Substitutions in an antibody Fv against a CoA-binding protein

The target is a CoA-binding protein from Veillonella montpellierensis, possibly one domain of it.

Target sequence: MTIEEALKKDVVWAVLGATPKENKFGFKLYKRLKSYGYEVYPVNPNAEQVDGDICYSTLTDIPKVVDIVNVVVPEQVGVAAMSECEKLGISTVWLQPGADTDAVINAAKERNINVIIDCVLVQLP

Starting antibody Fv, heavy chain (HC) then light chain (LC), each numbered sequentially: VH: EVQLVESGGGLVKPGGSLKLSCAASGFDDDDETLSWVRQTPEKRLEWVAMIDSEYGASYYPDSVKGRFTISRDNAKNTLYLQMSSLRSEDTAMYYCARGADDDAILYWGQGTLVTVSS VL: DIQMTQSPASQSASLGESVTITCLASQTLEEFFAWYQQKPGKSPQLLIYAADERADGVPSRFSGSGSGTKFSFKISSLQAEDFVSYYCQQSTFSRTTFGGGTKLEIK

Predicted complex (target, then binder):
Amino acid sequence: MTIEEALKKDVVWAVLGATPKENKFGFKLYKRLKSYGYEVYPVNPNAEQVDGDICYSTLTDIPKVVDIVNVVVPEQVGVAAMSECEKLGISTVWLQPGADTDAVINAAKERNINVIIDCVLVQLP
Amino acid sequence: EVQLVESGGGLVKPGGSLKLSCAASGFDDDDETLSWVRQTPEKRLEWVAMIDSEYGASYYPDSVKGRFTISRDNAKNTLYLQMSSLRSEDTAMYYCARGADDDAILYWGQGTLVTVSS
Amino acid sequence: DIQMTQSPASQSASLGESVTITCLASQTLEEFFAWYQQKPGKSPQLLIYAADERADGVPSRFSGSGSGTKFSFKISSLQAEDFVSYYCQQSTFSRTTFGGGTKLEIK
């Protein structure tokens, strides 16, 4: 899946690392995708809601098939998420700047997960 | 009134170790990113350690990774920087720092000087 | 890693003039850009965050702008206390990079 394909409006997103704190990167990413009309689900085990929407503790808890995971979490959380993506059949991840460590990239590639390294906020101004 | 006060700086030989402390007071919100930033004799500012508020994860640049460890004790409202295998290029003023917005540093301590010299 | 080029390294100007300081980033990060002032013997102080938002208590003569890889910081109507050092900063959620600094000197 290319960047152009990922930005098609029928793609279902999750934001792993979404947060209710409005001044944080994870909030801005979630809000931006939602404001452009994407179906997007926030994932953060430490939050009950993000921007007034139900927040899920894990990718597995999302009640919909997710096409792309936008990753904005620490390395260890990102690596673990690649195993979860594999189990769920999620074959594309979008790594934000700072989430794109070698360990996360390698964990995705070992599981045949396609990796996009870019910033959603730049692609959706 | 928000305050960050660093201590533990001093003169140390190459290869030595030092533990810096930062006492924090006056904060109403415990959910901010905490970091250490150093200023070299050439006046360059360099980030050297960060601990995030969301996951408690620690981050380091390659220049100090494996040598420096950031930690905090929330009961004491204290941030630490354990430095080991010190080199002459680690000579700097070390600031404790706390964000008030995503990646912006609003609160800086006064700094504590570390000199690494034979 | 993010690379930052701050220019000029030093600048002379007179009271009442305007100056502009520029930072070029190696990567596009629109909303995570800040500017700091540092007086001699003091720690840095935040002036601008989110590229163009003034921190509380910062005079309106200080402004920031920019997007993509190019960010600018402007001081209008320079006052005597403004002849100090300035630093830009860009961050991701897990990494922070500062520019090399600009020393502003009175002519």

Nothing here was measured in a laboratory: the structures are computed, and each effect is called from how well a structure prediction model rates the interface.

The first round makes two substitutions in HC, Y55W in CDR-H2 and D101G in CDR-H3. Y55 lies against V73, P74 and V77 of the target, while D101 rests on target N23. What happens when one aromatic ring is exchanged for a larger one and an acidic side chain is removed altogether? Predicted binding is stronger, and both substitutions are carried forward. W55 keeps all three of the old contacts and adds target N44 and P45, whereas G101 has only a marginal contact with N23. HC E54 also loses its salt bridge with target K21, so the gain comes in spite of that. The broader aromatic surface of tryptophan probably suits this largely nonpolar patch, but the pair was changed together and the share of each is unknown.

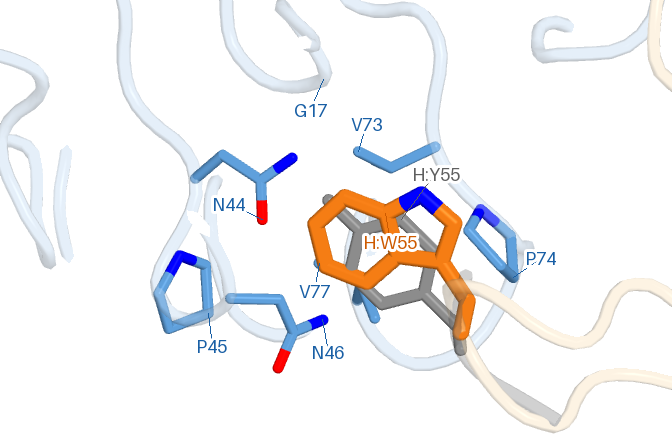
HC Y55W with target residues N44, P45, V73, P74 and V77; the old side chain is gray, the new one orange and the target's residues blue. Throughout, dashed lines are the polar contacts of just the one model drawn; a bond that most other predictions lack is treated as absent in the text.

The next round puts small hydroxyl side chains at two places: HC G101S in CDR-H3 and LC T92S in CDR-L3. In the running best, G101 hardly meets target N23, and T92 sits against target P97. Does a little more bulk at one site and a little less at the other matter? Predicted binding is essentially unchanged, and the running best stays as it was. S101 now rests on N23, HC A100 gains a backbone hydrogen bond to the same residue, and S92 still touches P97. These are modest changes in size between similar side chains, which may be why so little follows.

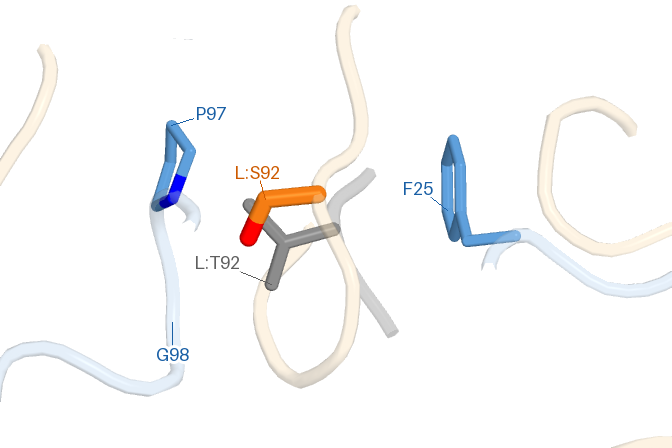
LC T92S with target residues F25, P97 and G98.

LC S94, in CDR-L3, makes a side-chain hydrogen bond to the backbone of target G98. Would a large aromatic residue serve better there, as in S94F? The prediction shows no real difference, so S94 is retained. F94 gives up the hydrogen bond and lies against target P74 instead, while LC T28 loses its contact with target V122. A plausible reading is that the new nonpolar contact roughly pays for what is lost.

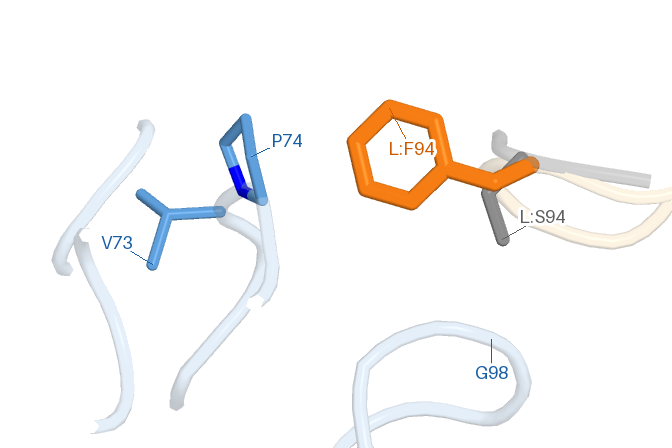
LC S94F with target residues V73, P74 and G98.

Now two CDR1 positions change at once: HC T33D and LC F32M. T33 hydrogen-bonds to target K24, and F32 lies against target F25 and L121. Is a negative charge facing the lysine, together with a flexible side chain in place of a ring, an improvement? The pair is predicted to strengthen binding, and both residues join the running best. D33 forms a salt bridge with K24. M32 keeps F25, leaves L121 and reaches K28, and HC D103 now touches target N23. Opposite charges at D33 and K24 offer a likely reason, though the contribution of M32 cannot be separated from it.

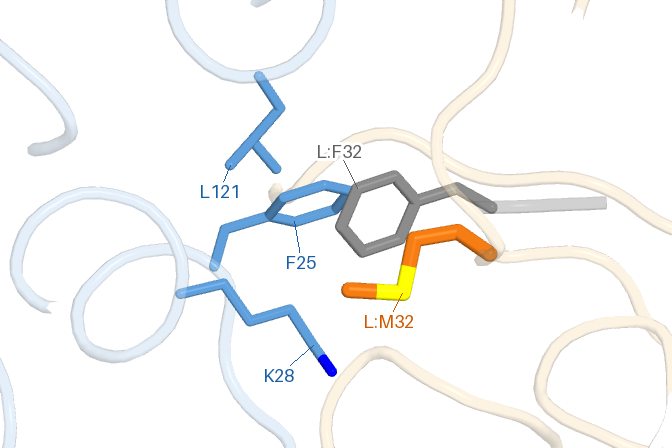
LC F32M with target residues F25, K28 and L121.

HC D31 in CDR-H1 holds a salt bridge with target K21. LC F93 in CDR-L3 covers a wide patch of the target: F25, V72, V73, G98 and A99. How does the design fare with D31Y and F93P together? It is predicted to bind worse, and neither substitution is kept. Y31 stays against K21 and has a backbone hydrogen bond to it, but the salt bridge is gone. P93 touches only F25, and HC D102 loses its paired backbone hydrogen bond with target N23. Losing a negative charge beside a lysine is one likely cause, but this round alone cannot divide the blame.

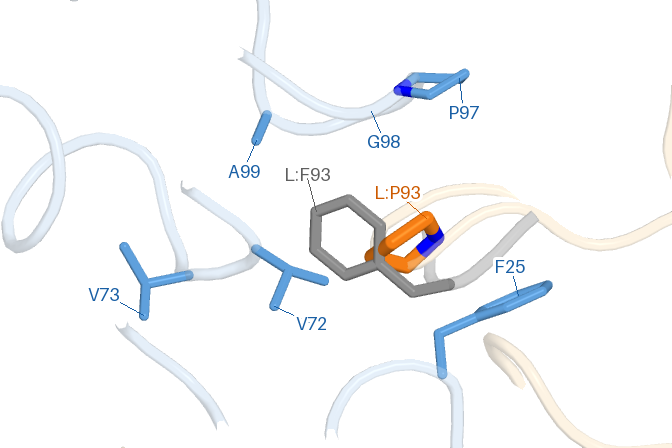
LC F93P with target residues F25, V72, V73, G98 and A99.

A single substitution follows in CDR-H3, HC A100L. A100 has a backbone hydrogen bond to target N23 and only a small methyl side chain. Can a bulkier nonpolar residue do more? Yes, by the prediction: binding is stronger, and L100 is carried forward. The contacts do not make the reason obvious. L100 itself scarcely meets N23 and the backbone hydrogen bond disappears, as does the contact of LC F93 with target F25. On the other side, HC D103 gains a hydrogen bond to N23. Perhaps the larger side chain favors a loop shape that suits D103, but that is only an inference.

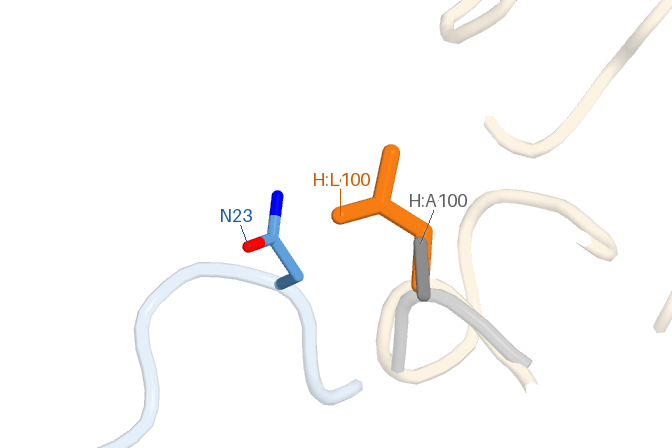
HC A100L with target residue N23.

What can residues do when they do not touch the target? HC D29F in CDR-H1 and HC G99N in CDR-H3 pose that question, since neither D29 nor G99 has a steady contact with it. The two together give a predicted gain, and both are kept. F29 and N99 do not reach the target either. The one change at the interface is that LC F93 again rests on target F25. Any benefit is therefore probably indirect, and the contacts do not explain it or show which substitution matters.

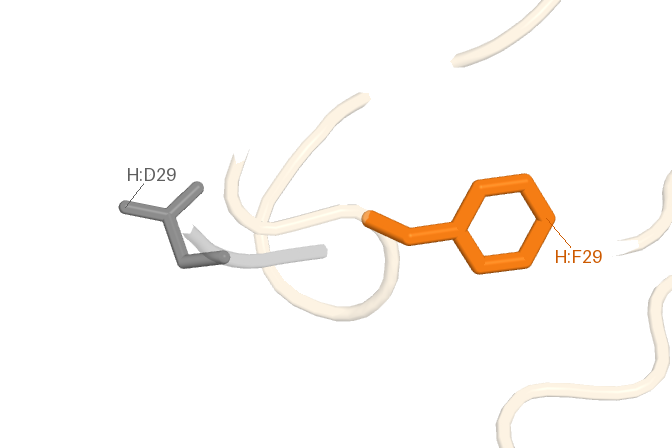
HC D29F, with the old binder laid onto the new pose; no target residue is close enough to be drawn.

LC F93P is now tried by itself on the running best, where F93 once more covers F25, V72, V73, G98 and A99. Is the aromatic ring needed? Apparently not much: predicted binding stays level, and F93 remains in place. P93 keeps only F25, and HC D102 loses its own contact with that residue. The wide patch under F93 thus seems to contribute less than its many contacts suggest. That makes D31Y the likelier source of the earlier loss, although the surrounding design has changed since then.

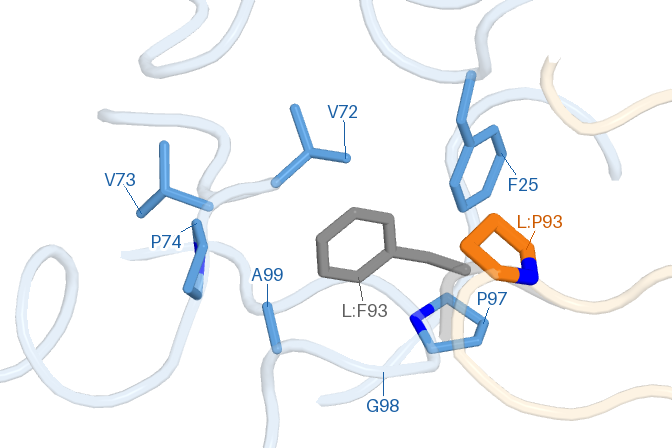
LC F93P with target residues F25, V72, V73, P74, P97, G98 and A99.

LC S94 still hydrogen-bonds to the backbone of target G98. What if it becomes acidic, as S94D? There is no clear change in the prediction, and S94 stays. D94 rests on G98 without the hydrogen bond, and LC E30 loses its contact with target C119. Since phenylalanine was also neutral here, the serine's hydrogen bond is probably not a major contributor.

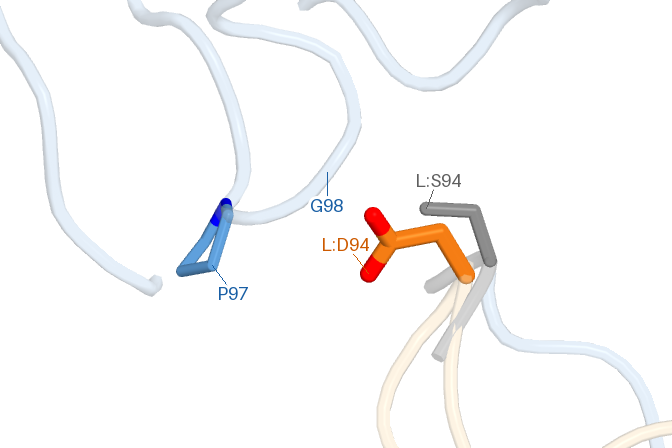
LC S94D with target residues P97 and G98.

HC D102, in CDR-H3, is heavily engaged. It shares a paired backbone hydrogen bond with target N23, forms a salt bridge with target K24, hydrogen-bonds through its side chain to the backbone of target F25, and lies against both K24 and F25. Could leucine, similar in size but uncharged, take over in D102L? This brings a large predicted loss, and D102 is kept. L102 retains the backbone pairing and touches N23, K24 and K28, but the salt bridge and the side-chain hydrogen bond vanish. HC L100 and D103 also lose their hold on N23, while LC T92 gains P97. Leucine can neither pair with a lysine's charge nor accept a hydrogen bond through its side chain, which probably accounts for much of the damage.

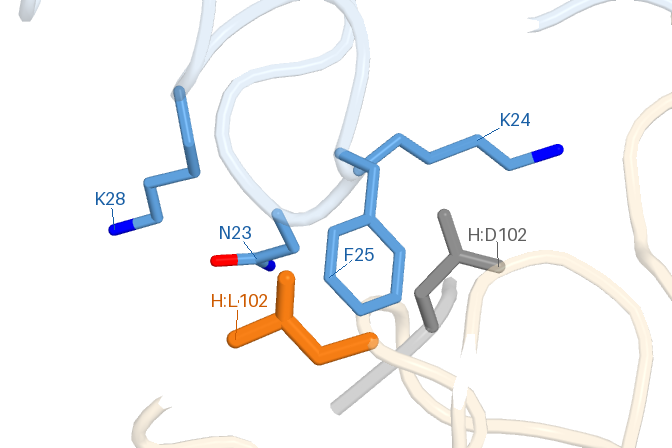
HC D102L with target residues N23, K24, F25 and K28.

Next, HC L106E in CDR-H3 is combined with LC F93P. L106 has no steady contact with the target, and F93 has its usual broad one. Does a new acid away from the interface alter the picture? Predicted binding is about the same, and neither substitution is adopted. E106 makes no steady contact, P93 keeps only target F25, and HC D102 again loses its contact with F25. A charge that meets nothing on the target has little to gain there.

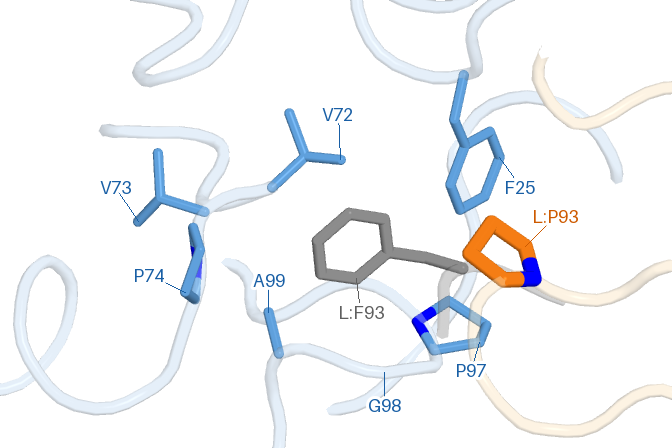
LC F93P with target residues F25, V72, V73, P74, P97, G98 and A99.

The same LC F93P is then paired with HC A104G, another CDR-H3 position without steady target contact. Will a glycine there make a difference? The design comes out level with the running best, which is left unchanged. G104 touches nothing on the target, and this time neither does P93. LC R95 moves against target P97, and D102 loses F25 as before. The contact from R95 may partly make up for the lost ones.

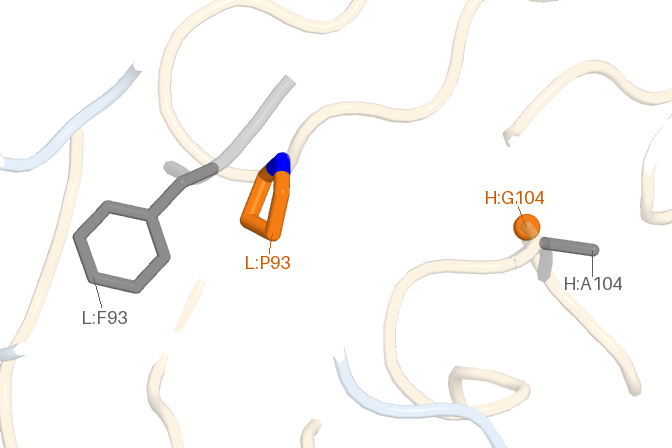
LC F93P and HC A104G, with the old binder laid onto the new pose; no target residue is close enough to be drawn.

LC F33, in CDR-L1, has no steady contact with the target. Does trimming it to valine, F33V, cost anything? The prediction barely moves, and F33 is retained. V33 does not reach the target either, though LC T92 picks up P97. Both side chains are nonpolar, so the exchange is a mild one.

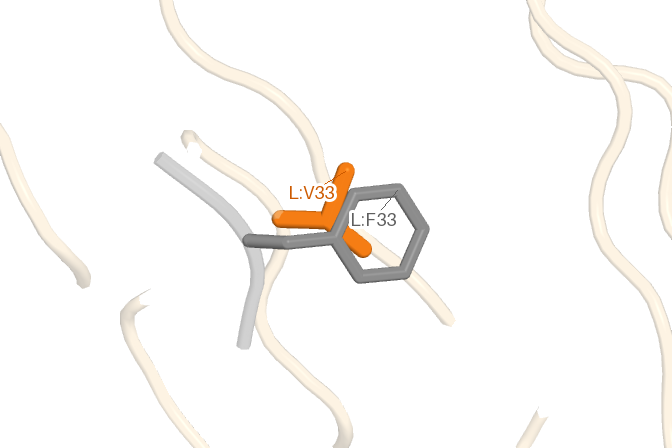
LC F33V; no target residue is close enough to be drawn.

Finally, two HC substitutions introduce longer amides: S53Q in CDR-H2 and G101N in CDR-H3. S53 hydrogen-bonds to target K21, and G101 comes only marginally near N23 and K24. Do the longer side chains help? The pair is predicted to weaken binding, and both are dropped. Q53 keeps the hydrogen bond to K21, N101 rests on N23, and LC T92 gains P97. However, HC L100 and D103 lose their contacts with N23. Crowding by the larger N101 is a possible cause, but the two substitutions were not tested apart.

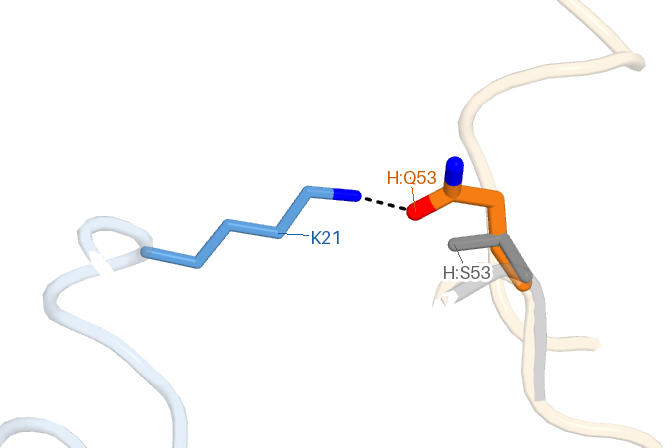
HC S53Q with target residue K21.

The overall best is therefore the design that carries HC D29F, T33D, Y55W, G99N, A100L and D101G with LC F32M. It is predicted to bind far better than the start, and its modelled interface is a confident one.

Final antibody Fv, HC then LC: VH: EVQLVESGGGLVKPGGSLKLSCAASGFDFDDEDLSWVRQTPEKRLEWVAMIDSEWGASYYPDSVKGRFTISRDNAKNTLYLQMSSLRSEDTAMYYCARNLGDDAILYWGQGTLVTVSS VL: DIQMTQSPASQSASLGESVTITCLASQTLEEMFAWYQQKPGKSPQLLIYAADERADGVPSRFSGSGSGTKFSFKISSLQAEDFVSYYCQQSTFSRTTFGGGTKLEIK

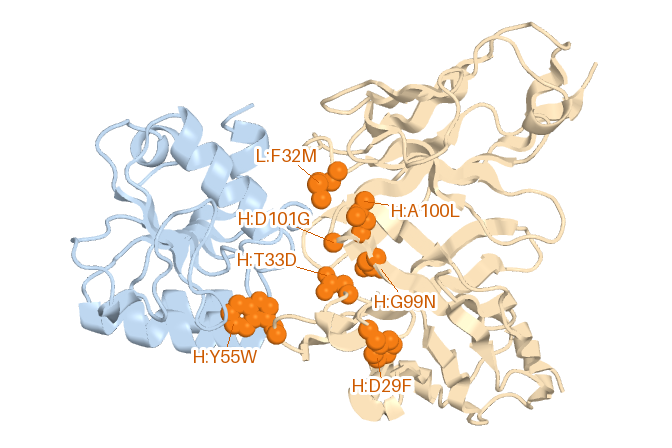
The whole final complex, with the target pale blue, the binder pale orange and the side chains that differ from the start shown as orange spheres.

What the predictions favor, above all, is acidic HC residues facing the target's lysines. D102 is the clearest case, bonded to K24 and F25, and leucine there is strongly disfavored. D33 pairs with K24 and D31 with K21; both look worth keeping, though each was tested only alongside another substitution. D103 reaches N23 and K28 in the final design. W55 suits the patch of N44, P45, V73, P74 and V77, with the caution that it arrived together with G101. At HC 100, leucine is favored over alanine on its own evidence. At HC 101, glycine is a safe choice: serine was neutral, and asparagine came with a loss shared with S53Q. LC is more forgiving, since F93 tolerates proline and S94 tolerates phenylalanine or aspartate, so neither looks like a place to seek large gains. The main things to avoid are removing negative charge near K21 and K24, and disturbing the CDR-H3 contacts with N23.